Editing an antibody Fv against nicotinic acid mononucleotide adenyltransferase

The target is nicotinic acid mononucleotide adenyltransferase from Flavobacterium.

Target sequence: MLNRKFIFTIAVIISILGCKSKTNQMINHQREGRWVTMDTLDSIYITKGKYRKNAEIGTWKYLYNGRIVKKEKYRNRVCKTTFYHPNGKIMKQGYTKLDSDANEDHWYYFGKWSFYDSKEKLDSVKIYEKENF

Starting Fv, numbered sequentially along each chain: VH: QVQLVQSGAEVKKPGSSVKVSCKASGGTLSIFAISWVRQAPGQGLEWMGGIIPFKGRKNYAQKFQGRVTITADESTSTAYMELSSLRSEDTAVYYCARPPSFFTPPLYIWGQGTMVTVSS VL: DIQMTQSPSTLSASVGDRVTITCRASRDVDNDLAWYQQKPGKAPKLLIYLASKLQSGVPSRFSGSGSGTEFTLTISSLQPDDFATYYCQQGFGTPRWTFGGGTKVEIK

Here is the predicted structure of the unmutated complex.
């Protein structure tokens, strides 16, 4: 015989369990929500971010042995990309673009990229154009 | 330790197809990328194409466009490369390899290679 | 595609020699350049990534340098285990990767 206290307790437990299971989900055979991958070969490589229907959204972080090595900030198929020196200072940053044609995807650096020394002083600037297949 | 184990050597006739498998073992990864690289006897390394299973994305070298099909089965941690319309020039060792991350170029883990011989 | 030109194609050397291998890209590949060692009958082994970073377990006599279009692999003092073929590979911003033609390092 269930009373109001027992029903309320069950609802709270279900809510807690649901929150814990919301990473690395596939919905309708598509990646959705918060995703974390770990590669533990000879080092620890962690990739984390969010998907919406198999598409990367928001901020993605790439870690090597706990240190950030790359960060991506997505807006559709254009991504602001930052690479880091081992000391955590910015190494280079600019944009990458994803072009899809025929049967394949192709991504590349495009536009202005800034390069910094290990003290984050601007070292050089390069302009990248679209690469032909 | 993750290892890539490939299917065994094959002898094929011209005009036929070959399908080489590449199974990842020793680690549990929800996402991985696999490249296929071949090497004809006495020749250099030639990138054929690759797949990023978590994105459902594939890329093929122009030379192999239309003849190569690369697939993956995440449930078995196995990638496949199928090359059709085989010719004697396709005689080579075929390797699968994977990088440790999505945007670094190094192919860190290599399979043992699969010899494919095409003879008339 | 980005073409990778590797030189020399063959190099004869003695144990203890300093060995230098060059790789040139047809366009700027930044530092997205790897070096591999391959011995007969075996899969390639990663030595250097991001142009200059030494892979775990690789002896410190191996070093890499360069950026943009020109890269160098150096073996500071050649050892018997180093007689092999070496390849560079670019992976700049695209999955359409290409390899250099290789450099065979032979015993003199």
């Amino acid at each position: 015989m269930l009373n109001r206290k027992f029903i309320f307790t069950i609802a709270v437990i279900i809510s807690i369990l649901g929150c814990k299971s919301k990473t690395n989900q596939m919905i309708n055979h598509q990646r959705e929500g918060r995703w974390v991958t770990m590669d533990t070969l000879d080092s620890i490589y962690i990739t984390k971010g969010k998907y919406r229907k198999n598409a990367e959204i928001g901020t993605w972080k790439y870690l090597y042995n706990g240190r950030i090595v790359k960060k991506e900030k997505y807006r559709n198929r254009v991504c602001k990309t930052t690479f880091y020196h081992p000391n955590g200072k910015i190494m280079k940053q600019g944009y990458t673009k994803l072009d899809s044609d025929a049967n394949e995807d192709h991504w590349y650096y495009f536009g202005k990229w800034s390069f910094y020394d290990s003290k984050e002083k601007l070292d050089s600037v390069k302009i990248y154009e679209k690469e032909n297949f | 330790q993750v290892q890539l184990v490939q299917s065994g050597a094959e002898v094929k006739k011209p005009g036929s197809s070959v399908k080489v498998s590449c199974k990842a073992s020793g680690g549990t990864l929800s996402i991985f990328a696999i490249s296929w690289v071949r090497q004809a006897p006495g020749q250099g390394l030639e990138w054929m194409g690759g797949i990023i299973p978590f994105k459902g994305r594939k890329n093929y070298a122009q030379k192999f466009q239309g003849r190569v099909t690369i697939t993956a089965d995440e449930s078995t941690s196995t990638a496949y490369m199928e090359l059709s319309s085989l010719r004697s020039e396709d005689t080579a060792v075929y390797y699968c390899a994977r990088p440790p991350s999505f945007f670094t170029p190094p192919l860190y883990i290599w399979g043992q290679g699969t010899m494919v011989t095409v003879s008339s | 595609d980005i073409q990778m030109t590797q030189s020399p194609s063959t190099l004869s050397a003695s144990v203890g020699d300093r060995v230098t291998i060059t790789c040139r890209a047809s366009r700027d590949v930044d530092n997205d350049l790897a070096w591999y060692q391959q011995k007969p009958g075996k899969a390639p082994k990663l030595l250097i990534y991001l142009a200059s970073k030494l892979q775990s377990g690789v002896p410190s006599r191996f070093s890499g340098s360069g950026s943009g279009t020109e890269f160098t692999l150096t073996i500071s003092s050649l050892q018997p285990d180093d007689f092999a073929t070496y390849y560079c590979q670019q992976g700049f911003g695209t999955p359409r990767w290409t390899f250099g033609g290789g450099t065979k390092v032979e015993i003199k």

All structures and binding changes described here are computed predictions, not measurements.

1. Problem: Heavy-chain S30 (CDR-H1) grazes target T37, and light-chain D32 (CDR-L1) just reaches target K92. What do S30→N and D32→E do?

Solution: Predicted binding is unchanged, and the starting design remains the baseline. N30 finds no steady partner. The longer E32 forms a salt bridge with target K92, without a net gain for the pair.

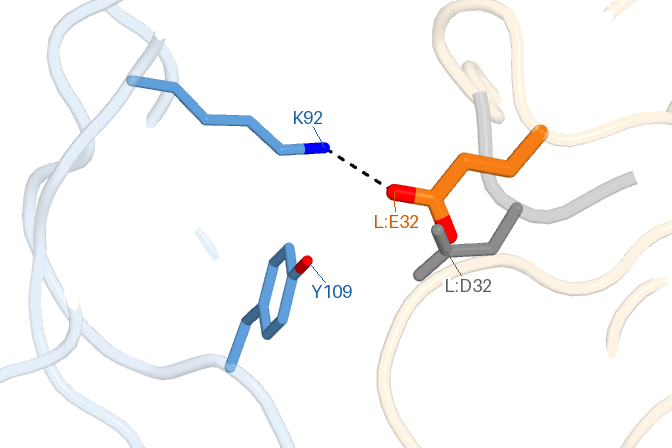
Light-chain D32→E near target K92 and Y109, with the old side chain gray, the new one orange and target residues blue. In every panel, a dashed line is a polar contact in that particular model; some don't hold up in repeat predictions, and the text doesn't count them.

2. Problem: In CDR-H3, heavy-chain P100 rests on target Y45, F103 lacks a steady partner, and Y108 contacts target L41 and D42. How do P100→K, F103→Y and Y108→D fare?

Solution: The mutant is predicted to be neutral and is set aside. K100 makes a backbone hydrogen bond to target Y45 and Y103 meets target M91, but D108 loses the tyrosine's contacts. Gains and losses may cancel.

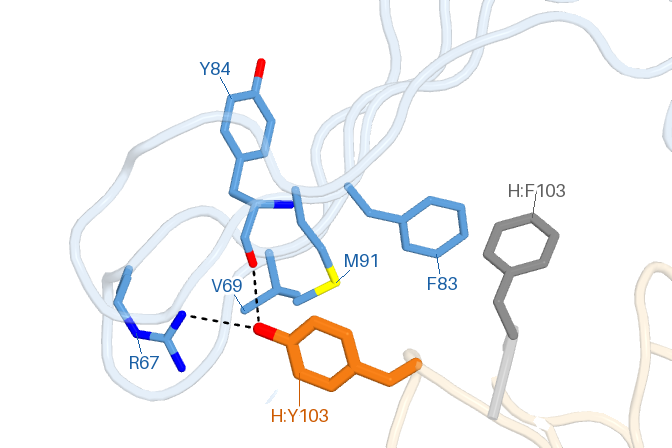
Heavy-chain F103→Y near target V69, F83 and M91, with the old binder overlaid on the new pose.

3. Problem: Light-chain N31 (CDR-L1) makes no lasting target contact. What follows from N31→I?

Solution: It scores level with the baseline, which stays. Isoleucine finds no partner either, so its hydrophobic surface probably goes unused.

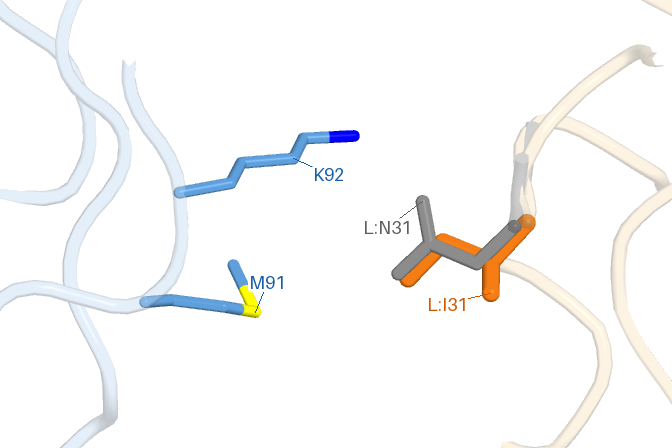
Light-chain N31→I with target M91 and K92.

4. Problem: Heavy-chain I31 (CDR-H1) lies against target T37, while light-chain P95 (CDR-L3) skims target D105, H106 and W107. What comes of I31→T and P95→S?

Solution: Predicted binding is improved, and both edits enter the baseline. T31 hydrogen-bonds to target D39 through backbone and side chain, while S95 makes only light contact. A hydroxyl plausibly suits that carboxylate better than a hydrocarbon does, though neither edit is tested alone.

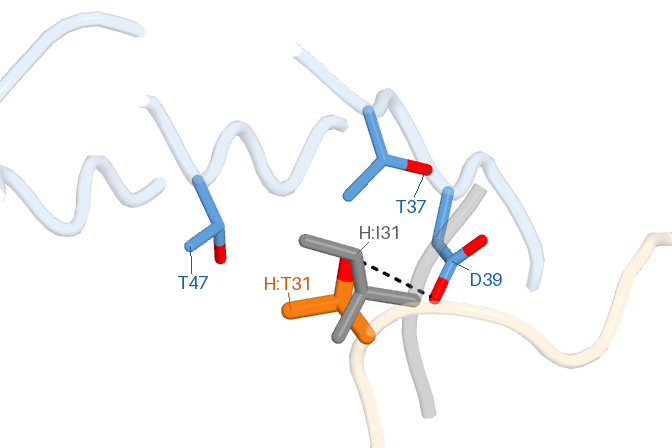
Heavy-chain I31→T near target T37, D39 and T47, with the old binder overlaid.

5. Problem: Heavy-chain N59 (CDR-H2) brushes target E104, D105 and H106. How does N59→K fare?

Solution: The edit is predicted to be deleterious and is dropped. Despite its acidic neighbours, K59 forms no salt bridge. Heavy-chain F54 loses packing against target T47 and W60, and heavy-chain K55 its bridge to target E72, suggesting a disturbed loop.

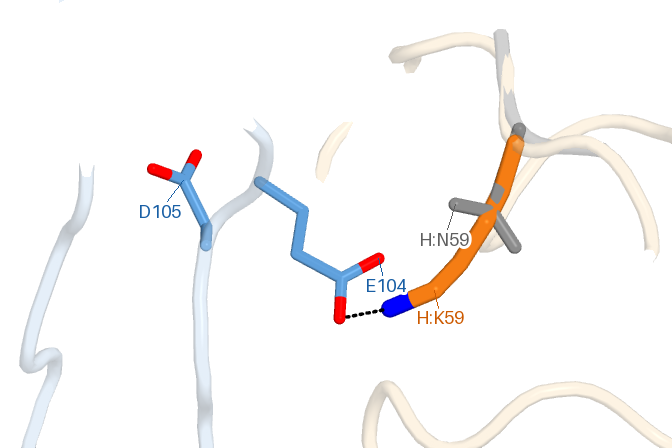
Heavy-chain N59→K beside target E104 and D105, with the old binder overlaid.

6. Problem: Heavy-chain L29 (CDR-H1) grazes target D39, and heavy-chain F103 has no steady contact. What do L29→F and F103→Y do?

Solution: Predicted binding is unchanged, as is the baseline. Neither new ring engages the target firmly. The pose shifts, apparently trading old contacts for new CDR-H1 hydrogen bonds to target R31 and D39.

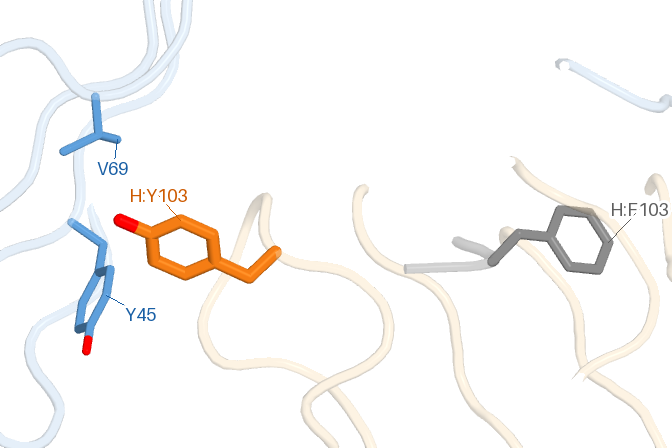
Heavy-chain F103→Y near target Y45 and V69, with the old binder overlaid.

7. Problem: Heavy-chain Y108 leans on target D42. What happens with Y108→A?

Solution: The edit is predicted to be neutral and is not kept. Alanine loses the contact, suggesting that the ring contributes little here.

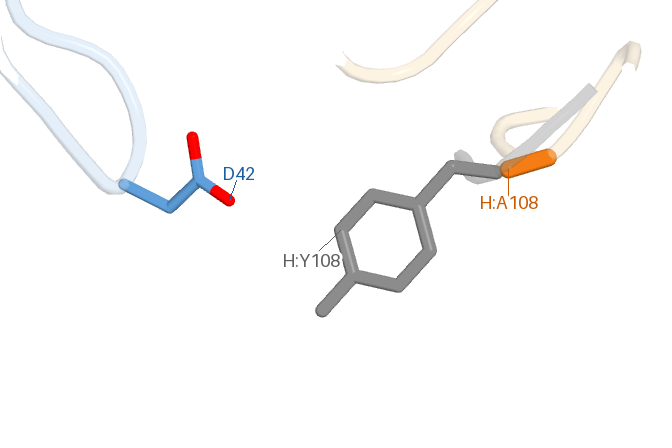
Heavy-chain Y108→A beside target D42.

8. Problem: Heavy-chain R57 (CDR-H2) forms salt bridges with target E56 and D105, close to the like-charged target R77. Light-chain N31 grazes target K92, and light-chain F92 (CDR-L3) rests on target Y109 and Y128. How do R57→H, N31→Y and F92→Y fare?

Solution: This mutant is a poorer predicted binder and is discarded. Y92 preserves the aromatic packing and Y31 has no steady partner. H57 hydrogen-bonds to target E56 but loses both bridges, a plausible cost of a shorter, mostly uncharged side chain, although the edit is not isolated.

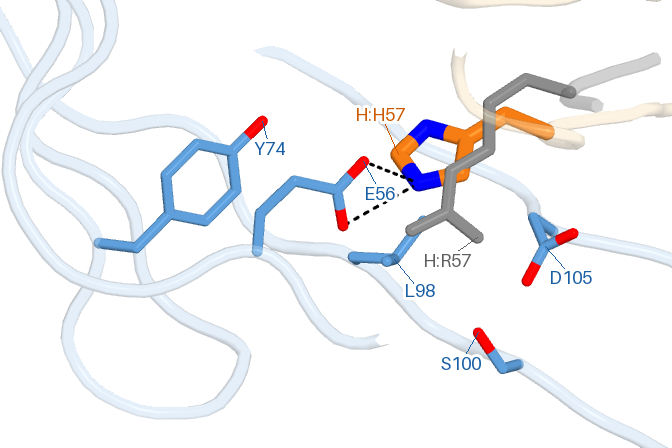
Heavy-chain R57→H among target E56, L98 and D105.

9. Problem: Heavy-chain F54 (CDR-H2) nestles against target W35, T37, T47 and W60, its backbone bonded to target R31. Light-chain D32 now pairs with target K92. What do F54→Y and D32→E do?

Solution: The mutant scores alongside the baseline and is not adopted. Y54 loses the packing but makes backbone hydrogen bonds to target R31 and Y51. E32 keeps the bridge and reaches target Y109, perhaps compensating.

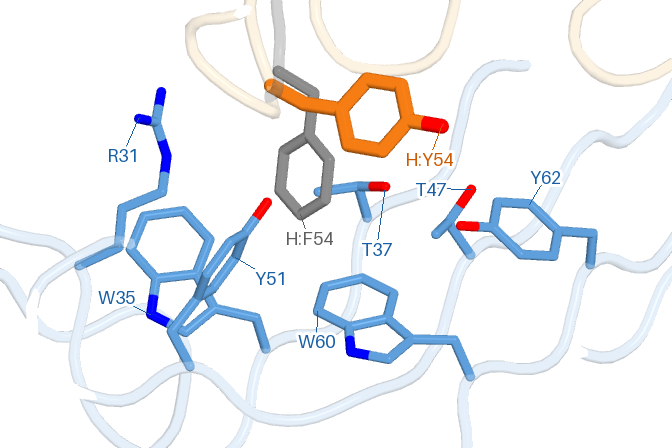
Heavy-chain F54→Y among target R31, W35, Y51 and W60.

10. Problem: What if heavy-chain F54, with those same contacts, undergoes F54→S alone?

Solution: Predicted binding is unchanged, so the baseline stands. Serine gives up the ring's packing but retains the backbone bond to target R31, which may matter more than side-chain bulk.

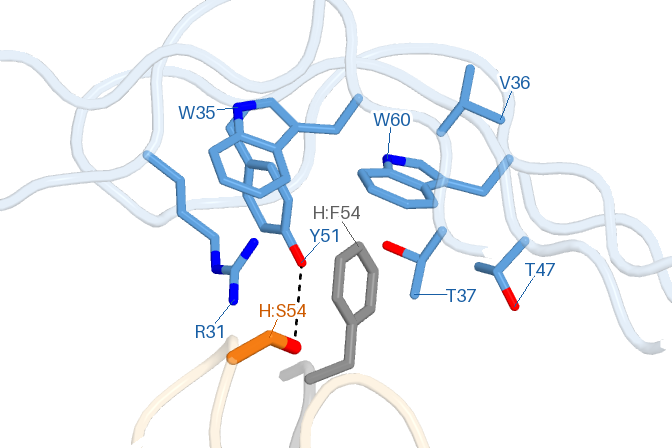
Heavy-chain F54→S among target R31, W35, T37 and W60.

11. Problem: In CDR-L3, light-chain F92 contacts target Y109 and Y128, while light-chain G93 skims target W107 and Y109. What follows from F92→L and G93→M?

Solution: The pair is predicted to be neutral and is left behind. L92 makes only glancing contact, while M93 takes over the packing and bonds backbone to backbone with target Y109. One hydrophobic side chain seems to substitute for another.

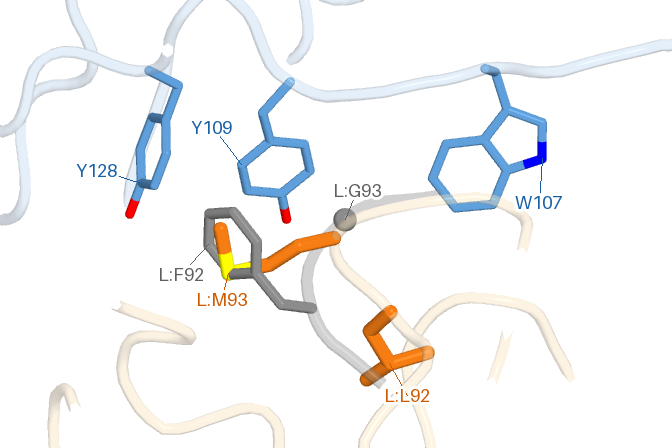
Light-chain F92→L and G93→M with target W107, Y109 and Y128.

12. Problem: Heavy-chain K55 (CDR-H2) bridges to target E56 and E72 and hydrogen-bonds to target Y62 and Y74. Heavy-chain F103 is unengaged, and light-chain T94 (CDR-L3) bonds to the backbone of target W107. How do K55→M, F103→N and T94→E fare?

Solution: Together they are predicted to destabilize the complex, and none is kept. N103 meets target F83, E94 leaves target W107 for Y108 and Y109, and M55 makes only faint contacts. Removing a positive charge from an acidic site is a likely cost, though the other edits may contribute.

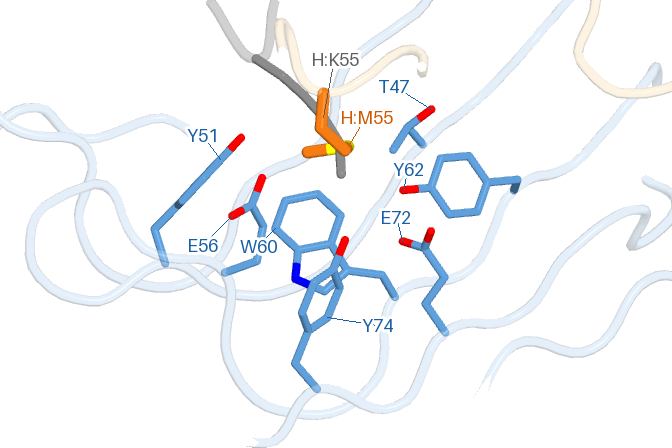
Heavy-chain K55→M among target E56, Y62, E72 and Y74.

13. Problem: Heavy-chain S30 now hydrogen-bonds to target T37. What does S30→N do alone?

Solution: It is an equivalent predicted binder, and serine stays. N30 bonds to the backbone of target M38 instead, apparently an even exchange.

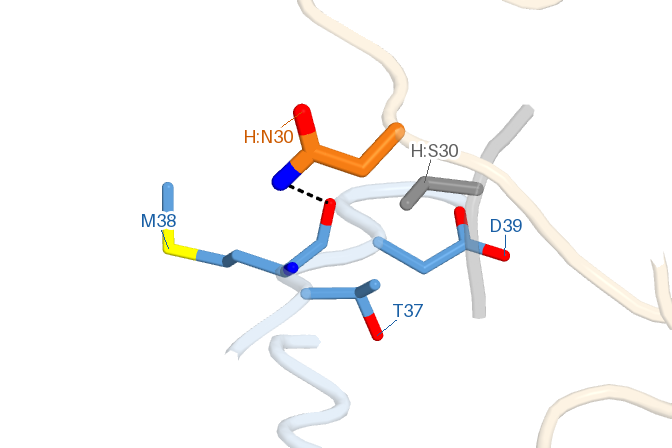
Heavy-chain S30→N near target T37, M38 and D39, with the old binder overlaid.

14. Problem: Light-chain D30 (CDR-L1) bridges to target K92 and K126 and touches target F115. Light-chain D32 also pairs with target K92, and heavy-chain F54 lies against the patch around target W35. What comes of heavy-chain F54→S with light-chain D30→H and D32→E?

Solution: The mutant scores above the baseline and replaces it. H30 gives up both bridges but stays against target F115 and hydrogen-bonds to target S124. E32 keeps its bridge, and S54 the backbone bond to target R31. Because the other two edits appear in neutral mutants, histidine may be the difference, but so may the combination.

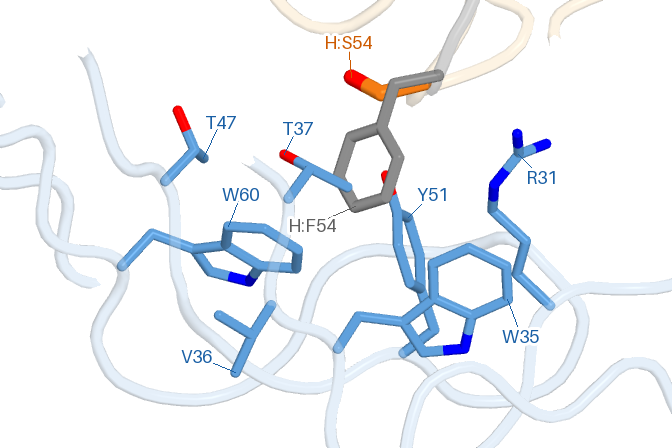
Heavy-chain F54→S near target R31, T37, T47 and W60.

15. Problem: Heavy-chain R57 bridges to target E56 and touches target D105, while light-chain E32 bridges to target K92. What do R57→H and E32→W do?

Solution: Predicted binding is reduced, and the baseline holds. H57 lies against target L98 and D105, and W32 against target Y109, but both salt bridges vanish. Ring packing seemingly cannot replace these charge pairs, though each edit's share is unknown.

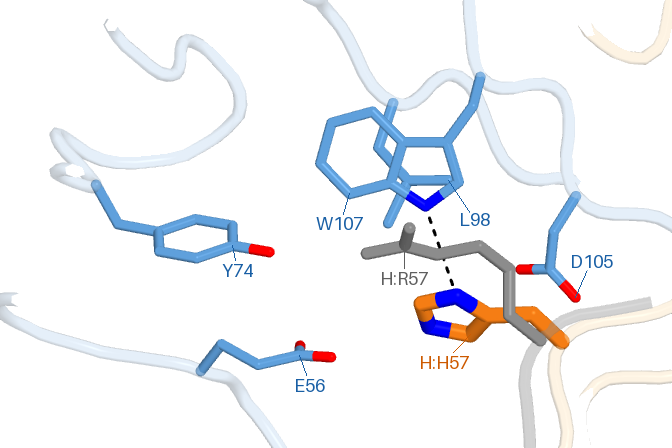
Heavy-chain R57→H near target E56, Y74, L98 and D105.

16. Problem: Light-chain W97 (CDR-L3) has no steady target contact. What happens with W97→L?

Solution: The edit is predicted to be beneficial and joins the baseline. Leucine does not engage the target either, so direct contacts do not explain the result. The smaller side chain may let nearby loops settle differently.

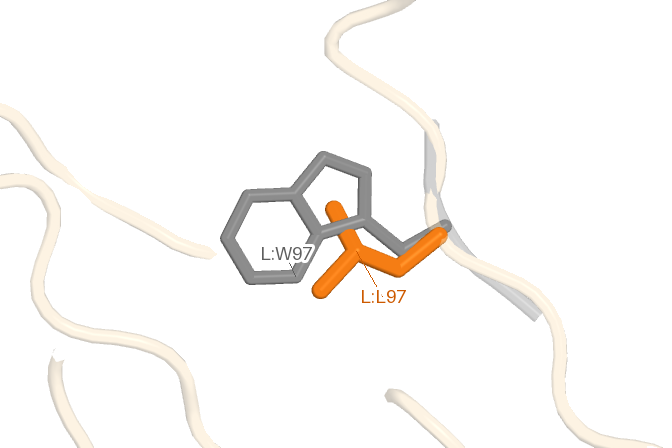
Light-chain W97→L, with no target residue close enough to draw.

17. Problem: Heavy-chain F32 (CDR-H1) rests on target D39, L41 and Y45, and heavy-chain F103 now contacts target V69 and F83. How do F32→L and F103→T fare?

Solution: The pair is predicted to stabilize the complex and is kept. L32 retains target L41 and Y45 and adds a backbone hydrogen bond to target D39, while T103 retains target F83. Heavy-chain T28 and T31 gain bonds to target T40 and T37, respectively. Less bulk may let CDR-H1 sit closer, though the edits are not separated.

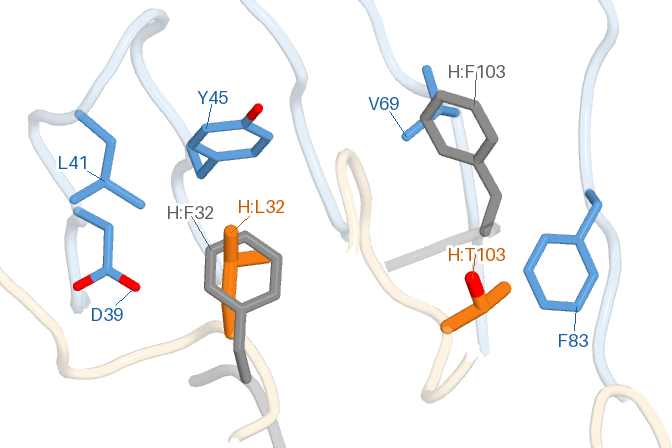
Heavy-chain F32→L and F103→T with target D39, L41, Y45, V69 and F83.

Mutant 17 is the best design, a far better predicted binder than the start, with a confidently modelled interface. It carries heavy-chain I31→T, F32→L, F54→S and F103→T, and light-chain D30→H, D32→E, P95→S and W97→L.

Final sequence: VH: QVQLVQSGAEVKKPGSSVKVSCKASGGTLSTLAISWVRQAPGQGLEWMGGIIPSKGRKNYAQKFQGRVTITADESTSTAYMELSSLRSEDTAVYYCARPPSFTTPPLYIWGQGTMVTVSS VL: DIQMTQSPSTLSASVGDRVTITCRASRDVHNELAWYQQKPGKAPKLLIYLASKLQSGVPSRFSGSGSGTEFTLTISSLQPDDFATYYCQQGFGTSRLTFGGGTKVEIK

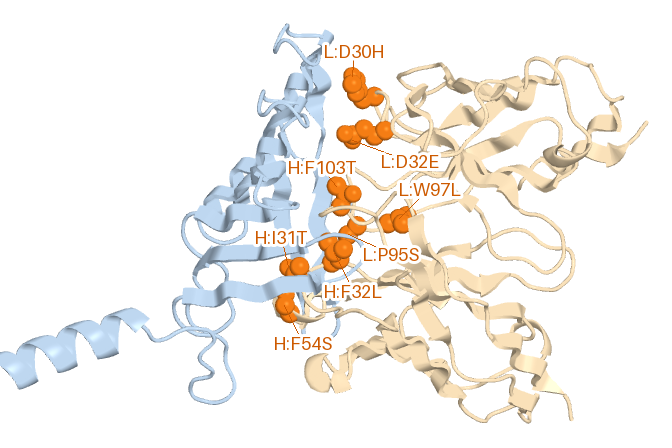
The final complex, with the target pale blue, the binder pale orange and side chains that differ from the start as orange spheres.

What does this target want from a binder? The predictions favor a CDR-H1 that hydrogen-bonds along target T37 to T40, with a small hydroxyl side chain at heavy-chain 31 and a moderate hydrophobe at 32. They favor long, positive side chains at heavy-chain 55 and 57, facing target E56. The ring of heavy-chain F102, never edited, covers target Y45, Y62 and V69.

On the light chain, the favored design has acids at 28 and 32 for target K126 and K92, histidine at 30 against target F115, and CDR-L3 backbone bonds to target W107 and Y109. Large rings appear dispensable at heavy-chain 54, 103 and 108 and at light-chain 97. The predictions disfavor lysine at heavy-chain 59, and combinations that strip the charge from heavy-chain 55 or 57 or light-chain 32.